# Tuning an antibody Fv against a DUF4279 protein

The target is a DUF4279 domain-containing protein from Alphaproteobacteria.

Target sequence: MVEVRFTAASLRIIGEDLNVEEITSLLEVAPHRAMNKGDVEERPNGQKVVSRTGIWSRKVDRSSPANLDAQIAELLEPLPQNLSVWQLLTKRFRTEVFCGAFMLEGNEGLGLNPETLLALGSRGIALELDIYGPERTDHIAPLPHEFN

Starting heavy (HC) and light (LC) chains, each numbered sequentially: VH: DVQLQESGPSLVKPSQTLSLTCSVTGDSIKDGLWSWIRKFPGNRLEYMGYVNYNGNTKYNPSLKSRISITRDTSKNQYYLDLNSVTTEDTATYYCANSVFIYWGQGTLVTVSA VL: DIVLTQSPATLSVTPGNSVSLSCRASQSVDQALHWYQQKSHESPRLLIKAADILESGIPSRFSGSGSGTDFTLSINSVETEDFGMYFCQQMKKSPLTFGGGTKLEIK

Predicted starting complex, target first:
């Protein structure tokens, strides 16, 4: 089986009432990106964007070859194991691991170990996948999807 | 092993700018949020604001026209500037990390003529 | 701003007895409330986060409860090192605010 080209993973906590200081204190780690609703962020191009929601996130390095199990374990390792913390967060906020999967082949699999599924499930963390197919190199016509 | 330490003058005259430095060891200020808190005579605490990982700030609205929090990641230091001080700004000033676990020892700043 | 009212202002207790300290918010802060201890000439020390989560390294005789507007810090069998000031802090809405404190002193 051909491996997924690479995977990216981040933990996100999202909600309009989110307070960045609260989430940071509960999770005991610094965010890589965090904004309250209404905060202004200046993009590299100088554009100012007002955040429409509260967000707190951490990410890990991309993995090539794909290794989402290891990436999710790395995301969770510095975070509390106390499920009461996670129950508090998931009751109030959308809590998810957001994953990008970039495929090498049009027909290939991506799996998660039972331990990974349990770690997410016991914490109430949703898994969100954004799956990108392989680049097309046929510049004449795309193949119909029914032929794989 | 994370330590924060405030430094700066202990006496400032009214109308001047109060300037303090927080020196951080054992952790990098490139990540997270870095805060200033002050304690007035009579034990009232006030959260003043923070500077975050990308240099953005958030200030208590009661101070927004007078306060500036900045950082120098090459020195692993962040700073408080409070303009146009009055005797009502006499307080013990603390720096604290983003999880409020590590605090500096505090520095008393007296504003008097 | 969310106002936190702590009561009593001073609480005198004989070591070995148990006490409860109150913090009341002017509007709901859900469970976004921390408790700190501050002894003479020391920085604040985080005891409880999110109303009822004990911070690592804090003795189990400390506990917290409450949600919404009414919060309690309990100390079971007060020890001599527990005397000092206790503050609550809300983290629901900016600006973050503190209560006025409760002084715990020896009776």
């Amino acid at each position: 089986m051909v491996e997924v080209r690479f995977t990216a993973a981040s933990l996100r906590i999202i909600g309009e009432d989110l307070n960045v200081e609260e989430i940071t204190s509960l999770l005991e780690v610094a965010p890589h990106r965090a904004m309250n609703k209404g905060d202004v962020e200046e993009r590299p191009n100088g554009q100012k964007v007002v955040s429409r929601t509260g967000i707190w996130s951490r990410k890990v390095d991309r993995s090539s070859p794909a290794n989402l199990d290891a990436q999710i374990a790395e995301l969770l390792e510095p975070l509390p194991q106390n499920l009461s913390v996670w129950q508090l967060l998931t009751k109030r906020f959308r809590t998810e691991v957001f994953c990008g999967a970039f495929m090498l082949e049009g027909n290939e699999g991506l799996g998660l170990n039972p331990e990974t599924l349990l770690a997410l499930g016991s914490r109430g963390i949703a898994l969100e996948l954004d799956i990108y197919g392989p680049e097309r190199t046929d510049h004449i016509a795309p193949l119909p999807h029914e032929f794989n | 092993d994370v330590q924060l330490q405030e430094s700066g003058p202990s006496l400032v005259k009214p109308s001047q700018t109060l300037s303090l430095t927080c020196s951080v060891t054992g952790d990098s200020i490139k990540d997270g949020l870095w805060s200033w808190i002050r304690k007035f005579p009579g034990n009232r605490l006030e959260y003043m604001g923070y500077v975050n990982y990308n240099g953005n700030t958030k200030y208590n609205p009661s101070l927004k026209s007078r306060i500036s929090i900045t950082r120098d990641t090459s020195k692993n230091q962040y700073y408080l500037d409070l303009n146009s001080v009055t005797t009502e700004d006499t307080a013990t000033y603390y720096c604290a990390n983003s999880v409020f676990i590590y605090w500096g020892q505090g520095t008393l700043v007296t504003v008097s003529a | 701003d969310i106002v936190l009212t702590q009561s009593p202002a001073t609480l005198s207790v004989t070591p070995g007895n148990s006490v409860s300290l109150s913090c009341r918010a002017s509007q709901s802060v859900d469970q976004a409330l921390h408790w700190y201890q501050q002894k003479s000439h020391e920085s604040p020390r985080l005891l409880i986060k999110a109303a009822d989560i004990l911070e690592s390294g804090i003795p189990s005789r400390f506990s917290g409860s409450g949600s919404g507007t009414d919060f309690t810090l309990s100390i079971n069998s007060v020890e001599t090192e527990d005397f000092g000031m206790y503050f609550c802090q809300q983290m629901k809405k900016s600006p973050l605010t503190f209560g006025g404190g409760t002084k715990l002193e020896i009776k």

Every structure and binding verdict here comes from computation rather than measurement.

## Mutant 1

Does glutamate in place of LC Gln31 make this binder stickier to the target? No, it is predicted to be about equally sticky.

This CDR-L1 position still rests against target Leu88 and gains a salt bridge to target Lys91, but LC Lys49 and LC Met91 lose contacts with target Ser25, perhaps offsetting the gain. The starting design remains the template, meaning the best design so far.

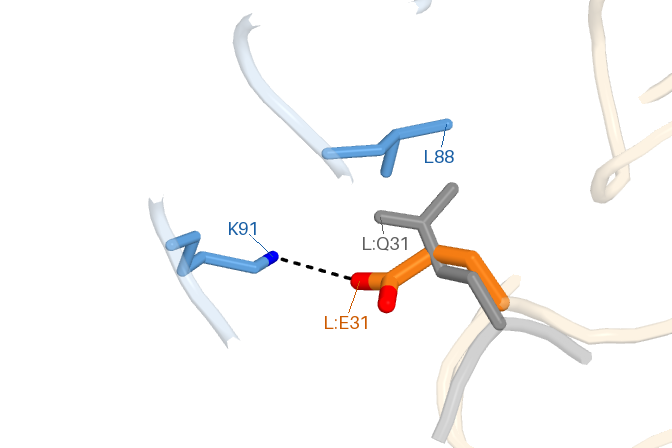
Glutamate (orange) in place of LC Gln31 (gray), with target Leu88 and Lys91 (blue). Here and below, any dashes link polar atoms that lie close in one sampled model; a bond that most other predictions lack is treated as absent in the text.

## Mutant 2

What is the verdict on tyrosine in place of LC Asp30? The prediction calls it beneficial.

In CDR-L1, a salt bridge to target Arg92 gives way to packing against that arginine, whose flat, charged tip may suit an aromatic ring. A like-charge approach between LC Lys92 and target Arg92 also disappears. This mutant becomes the template.

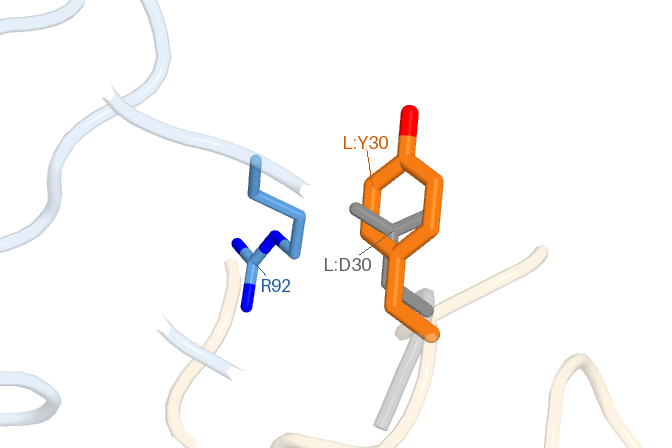
Tyrosine in place of LC Asp30, with target Arg92.

## Mutant 3

How would binding shift with phenylalanine in place of HC Leu33, histidine in place of HC Ile101 and leucine in place of LC Met91? It is predicted to strengthen.

HC Phe33, in CDR-H1, keeps target Val20 and Pro31 and adds Thr24, plausibly covering this largely nonpolar patch better. In CDR-H3, HC His101 gives up isoleucine's contact with target Glu28. LC Leu91, in CDR-L3, keeps target Glu22 but releases target Glu21, which gains a hydrogen bond from HC Tyr47. The substitutions enter the template together, and none can be credited alone.

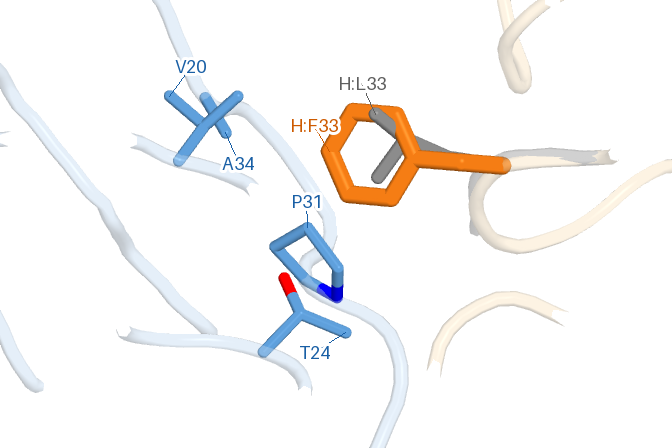
Phenylalanine in place of HC Leu33, with target Val20, Thr24, Pro31 and Ala34.

## Mutant 4

Is the binder stickier with tryptophan in place of HC Tyr50, tyrosine in place of HC Ser98 and methionine in place of LC Ile53? No, modelled binding is about the same.

HC Trp50 hydrogen-bonds to target Glu21 as HC Tyr47 stops doing so. HC Tyr98 settles against target Thr24, Val29 and Ala30, and LC Met53 against target Ser84, Val85 and Leu88, where their predecessors only grazed the surface. Despite the added packing, the template stays.

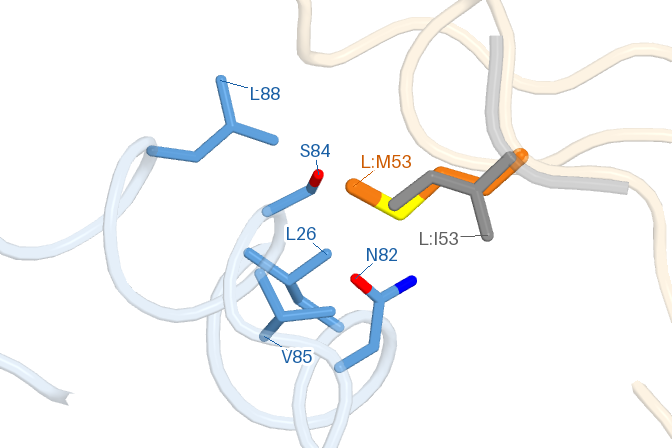
Methionine in place of LC Ile53, with target residues including Ser84, Val85 and Leu88.

## Mutant 5

What is the verdict on histidine in place of HC Lys58? It is computed to be neutral.

This CDR-H2 position loses its salt bridge to target Asp39 and merely brushes that residue and target Asn36. The bridge apparently contributes little. The template keeps lysine.

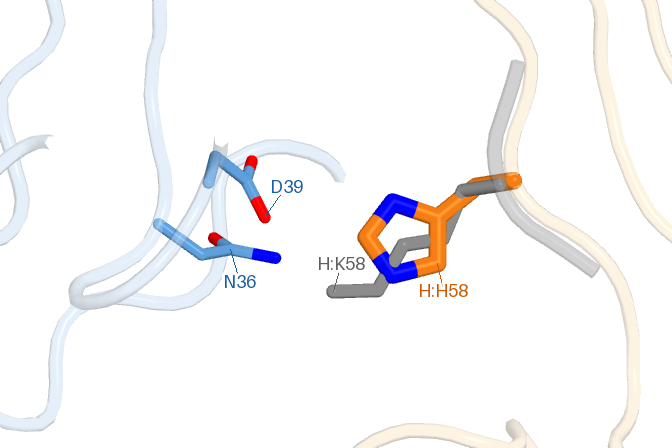
Histidine in place of HC Lys58, with target Asn36 and Asp39.

## Mutant 6

How would binding shift with serine in place of LC Leu91? It is predicted to weaken sharply.

Serine still touches target Glu22, but LC His34 loses its hydrogen bond to target Ser25, and HC Lys58 its salt bridge. A small polar side chain may fail to support the surrounding interface as leucine or methionine can. Leucine stays.

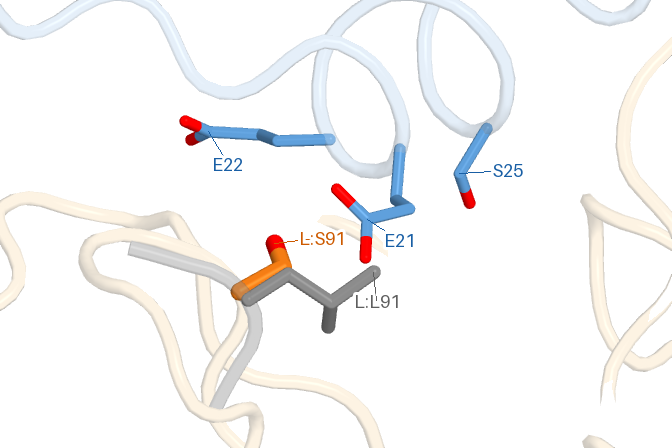
Serine in place of LC Leu91, with target Glu21, Glu22 and Ser25.

## Mutant 7

Does histidine in place of LC Leu91 make the binder stickier? No, it is expected to be far less sticky.

The complex cannot be modelled reliably, so what replaces leucine's contact with target Glu22 is unknown. Together with serine, this suggests that the position needs nonpolar character as well as bulk. The template is unchanged.

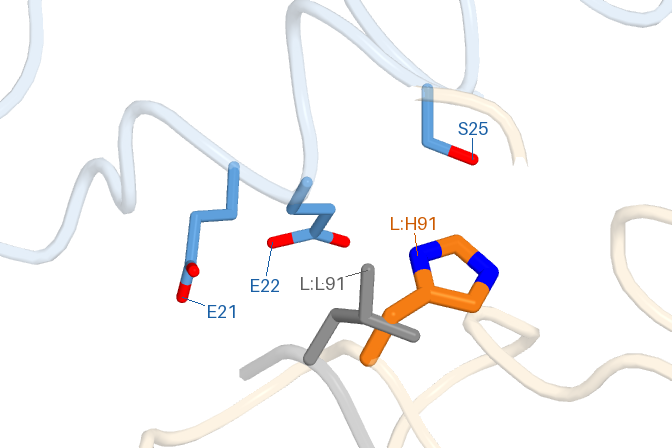
Histidine in place of LC Leu91, with target Glu21, Glu22 and Ser25.

## Mutant 8

What is the verdict on methionine in place of HC Gly32? The prediction is neutral.

Where glycine in CDR-H1 hardly meets the target, methionine lies against target Thr24, Val29 and Ala30. HC Phe33 loses its own contact with that threonine, so the neighbours may compete for the same surface. Glycine stays.

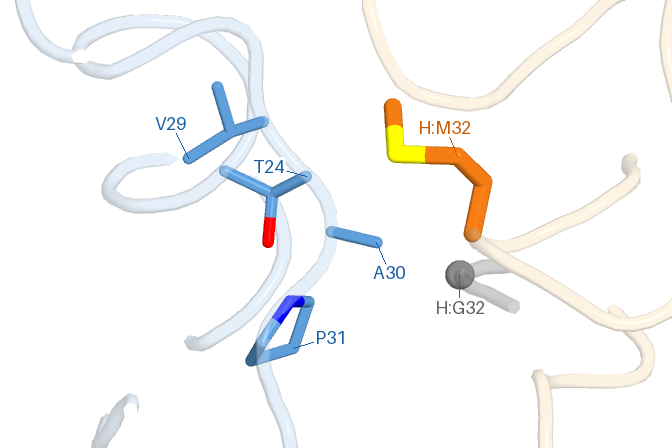
Methionine in place of HC Gly32, with target Thr24, Val29, Ala30 and Pro31.

## Mutant 9

How would binding shift with valine in place of LC Leu96? It is expected to hold about steady.

Both side chains reach target Glu21 from CDR-L3, so the shorter one seems sufficient. A new backbone hydrogen bond from LC Leu91 to target Asn19 brings no evident advantage, and the template stands.

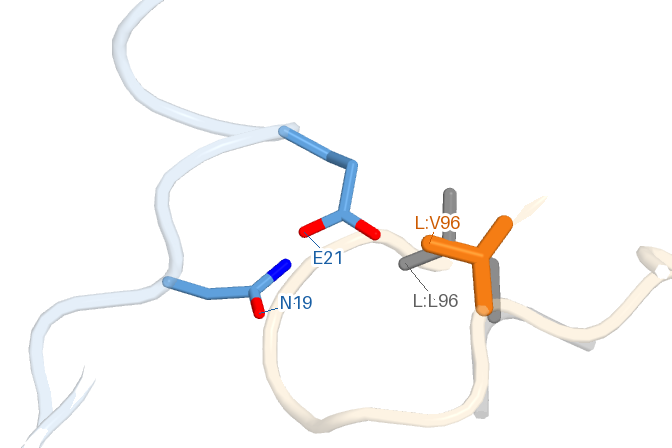
Valine in place of LC Leu96, with target Asn19 and Glu21.

## Mutant 10

Is the binder stickier with glutamate in place of HC Tyr53, threonine in place of HC Ser98 and proline in place of LC Ala32? No, it is predicted to be much less sticky.

HC Tyr53, in CDR-H2, lies against target His32 and Arg33 and hydrogen-bonds to the backbone of target Ala34, whereas glutamate only skims them. HC Thr98 remains peripheral. LC Pro32 keeps target Glu22 and adds target Arg92, though its rigid ring might strain CDR-L1. The blame cannot be apportioned, and none is kept.

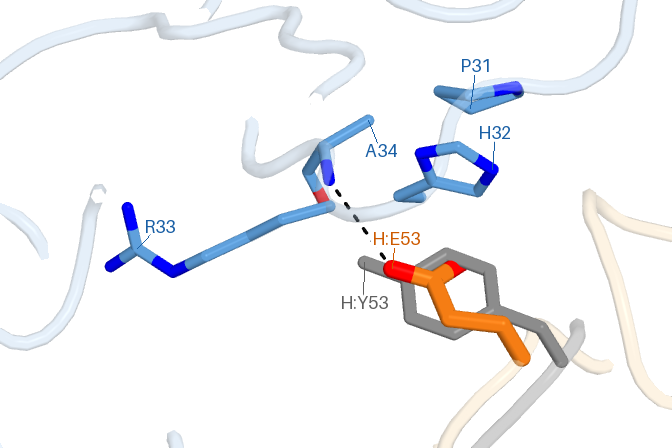
Glutamate in place of HC Tyr53, with target Pro31, His32, Arg33 and Ala34.

## Mutant 11

What is the verdict on lysine in place of HC Phe100? It is computed to be beneficial.

Phenylalanine only grazes target Ser25, while lysine hydrogen-bonds to the backbone of target Glu28. Alongside, HC Val99 trades target Ser25 for Val29 and Ala30, and HC His101 bonds to that serine's backbone. A long, flexible hydrogen-bond donor may help CDR-H3 seat better. Lysine joins the template.

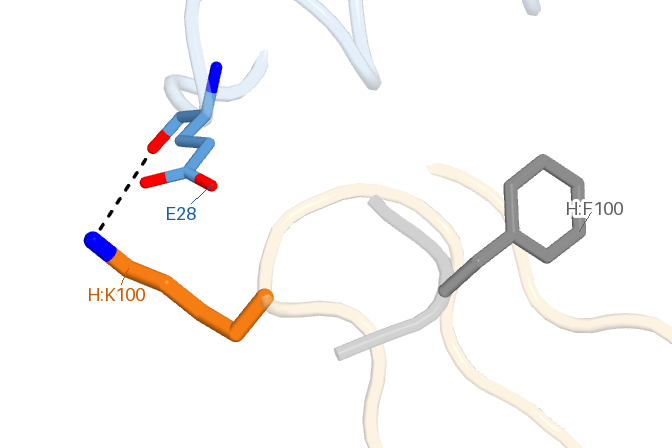
Lysine in place of HC Phe100, with target Glu28 and the old binder overlaid on the new pose.

## Mutant 12

How would binding shift with glutamine in place of HC Tyr53, threonine in place of HC Val99 and glutamate in place of LC Gln31? Little shift is predicted.

HC Gln53 exchanges tyrosine's contacts for packing and a backbone hydrogen bond at target Pro31. HC Thr99 loses target Ala30, and LC Glu31 again pairs with target Lys91. Gains and losses could be cancelling, or each could be negligible. The template stays.

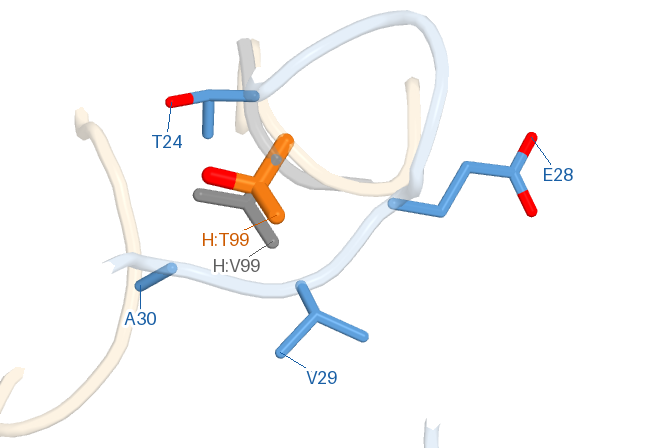
Threonine in place of HC Val99, with target Thr24, Glu28, Val29 and Ala30.

## Mutant 13

Does threonine in place of HC Val99, alone, make the binder stickier? No, it is modelled as about equally sticky.

Threonine loses target Ala30 but retains Thr24, Glu28 and Val29, probably because it shares valine's branched shape. The template keeps valine.

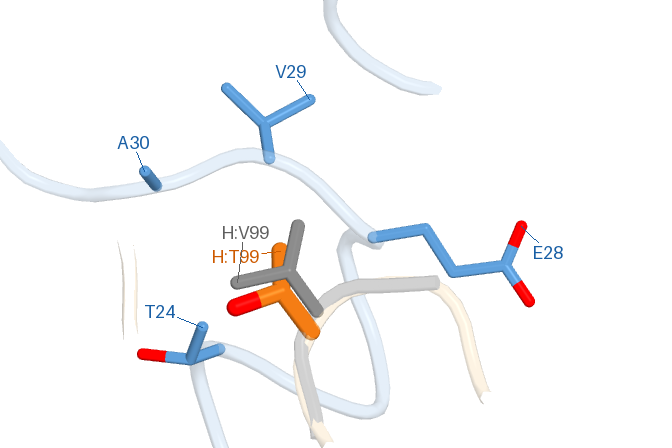
Threonine in place of HC Val99, beside target Thr24, Glu28, Val29 and Ala30.

## Mutant 14

What is the verdict on glutamine in place of HC Tyr53, alone? It is predicted to be neutral.

The packing against target His32 and Arg33 goes, and the hydrogen bond moves from the backbone of target Ala34 to that of Pro31. The ring thus seems dispensable. Donating a hydrogen bond, which charged glutamate cannot do, may matter more, although glutamate is never tested alone here. Tyrosine stays.

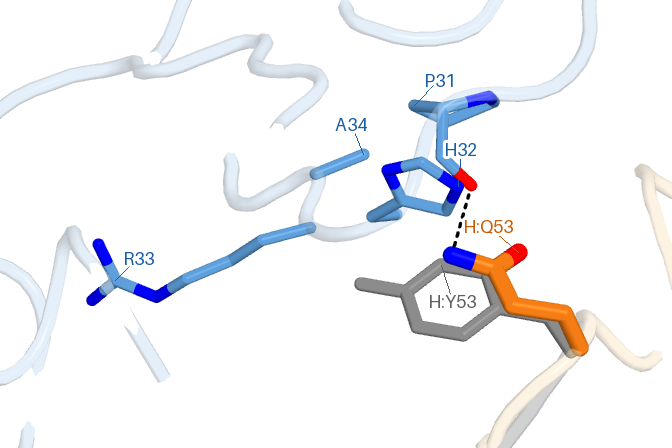
Glutamine in place of HC Tyr53, with target Pro31, His32, Arg33 and Ala34.

## Mutant 15

How would binding shift with serine in place of LC Asp52? No real shift is expected.

Neither side chain makes lasting contact with the target from this CDR-L2 position, which likely explains the indifference. The template is unchanged.

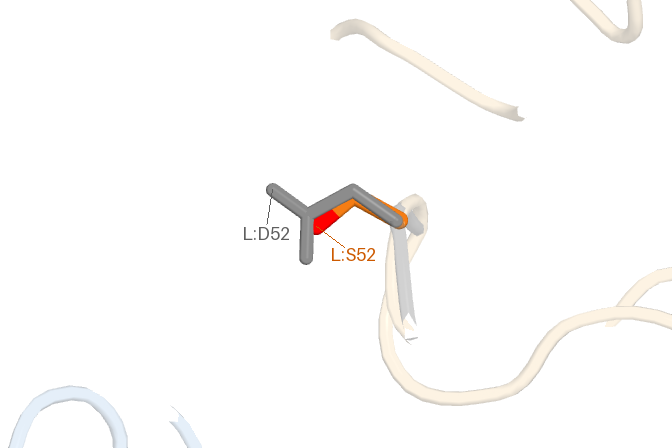
Serine in place of LC Asp52, with no target residue near enough to draw.

## Mutant 16

Is the binder stickier with phenylalanine in place of HC Tyr50, lysine in place of LC Glu55 and isoleucine in place of LC Leu96? No, predicted stickiness is about the same.

HC Phe50 and LC Ile96 preserve the contacts with target Glu21. In CDR-L2, LC Lys55 turns a like-charge encounter with target Glu28 into a salt bridge. The contacts do not explain why this brings no gain, and the template stays.

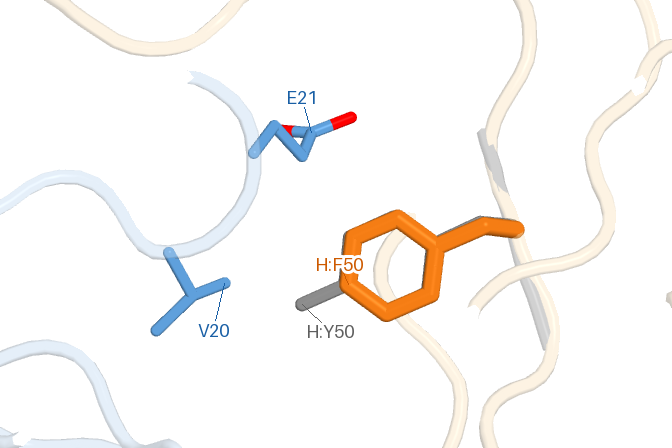
Phenylalanine in place of HC Tyr50, with target Val20 and Glu21.

## What this target wants

The best design is mutant 11, predicted to bind far better than the start. It carries HC Phe33, Lys100 and His101 with LC Tyr30 and Leu91.

Final sequences: VH: DVQLQESGPSLVKPSQTLSLTCSVTGDSIKDGFWSWIRKFPGNRLEYMGYVNYNGNTKYNPSLKSRISITRDTSKNQYYLDLNSVTTEDTATYYCANSVKHYWGQGTLVTVSA VL: DIVLTQSPATLSVTPGNSVSLSCRASQSVYQALHWYQQKSHESPRLLIKAADILESGIPSRFSGSGSGTDFTLSINSVETEDFGMYFCQQLKKSPLTFGGGTKLEIK

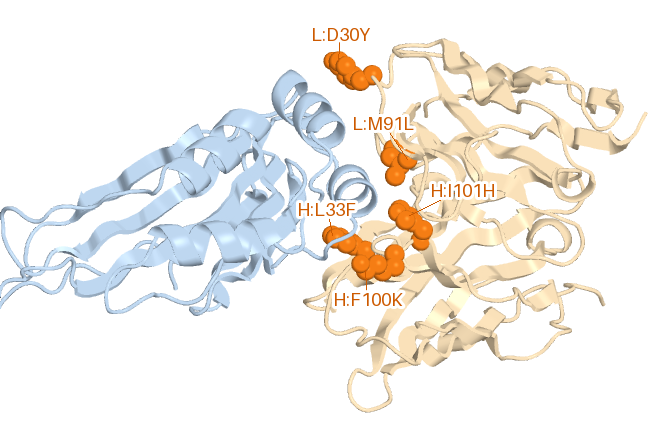
The whole final complex, with the target pale blue, the binder pale orange and side chains that differ from the start as orange spheres.

The predictions favor an aromatic ring at LC position 30 against target Arg92, and a long hydrogen-bond donor at HC position 100 reaching the backbone of target Glu28. They also favor a sizeable aliphatic side chain at LC position 91, beside target Glu22. HC Phe33, over target Val20, Thr24 and Pro31, and HC His101, which ends up bonded to target Ser25 and Glu28, are supported only as a group with LC Leu91.

Around these, HC position 53 accepts tyrosine or glutamine bonded to the target backbone, while HC position 99 and LC position 96 tolerate similar branched side chains.

The predictions argue against serine or histidine at LC position 91, and against combining HC Glu53, HC Thr98 and LC Pro32. They also give little reason to chase contacts for their own sake, since mutants with new salt bridges to target Lys91 or Glu28, or extra bulk near target Val29, are expected to bind no better.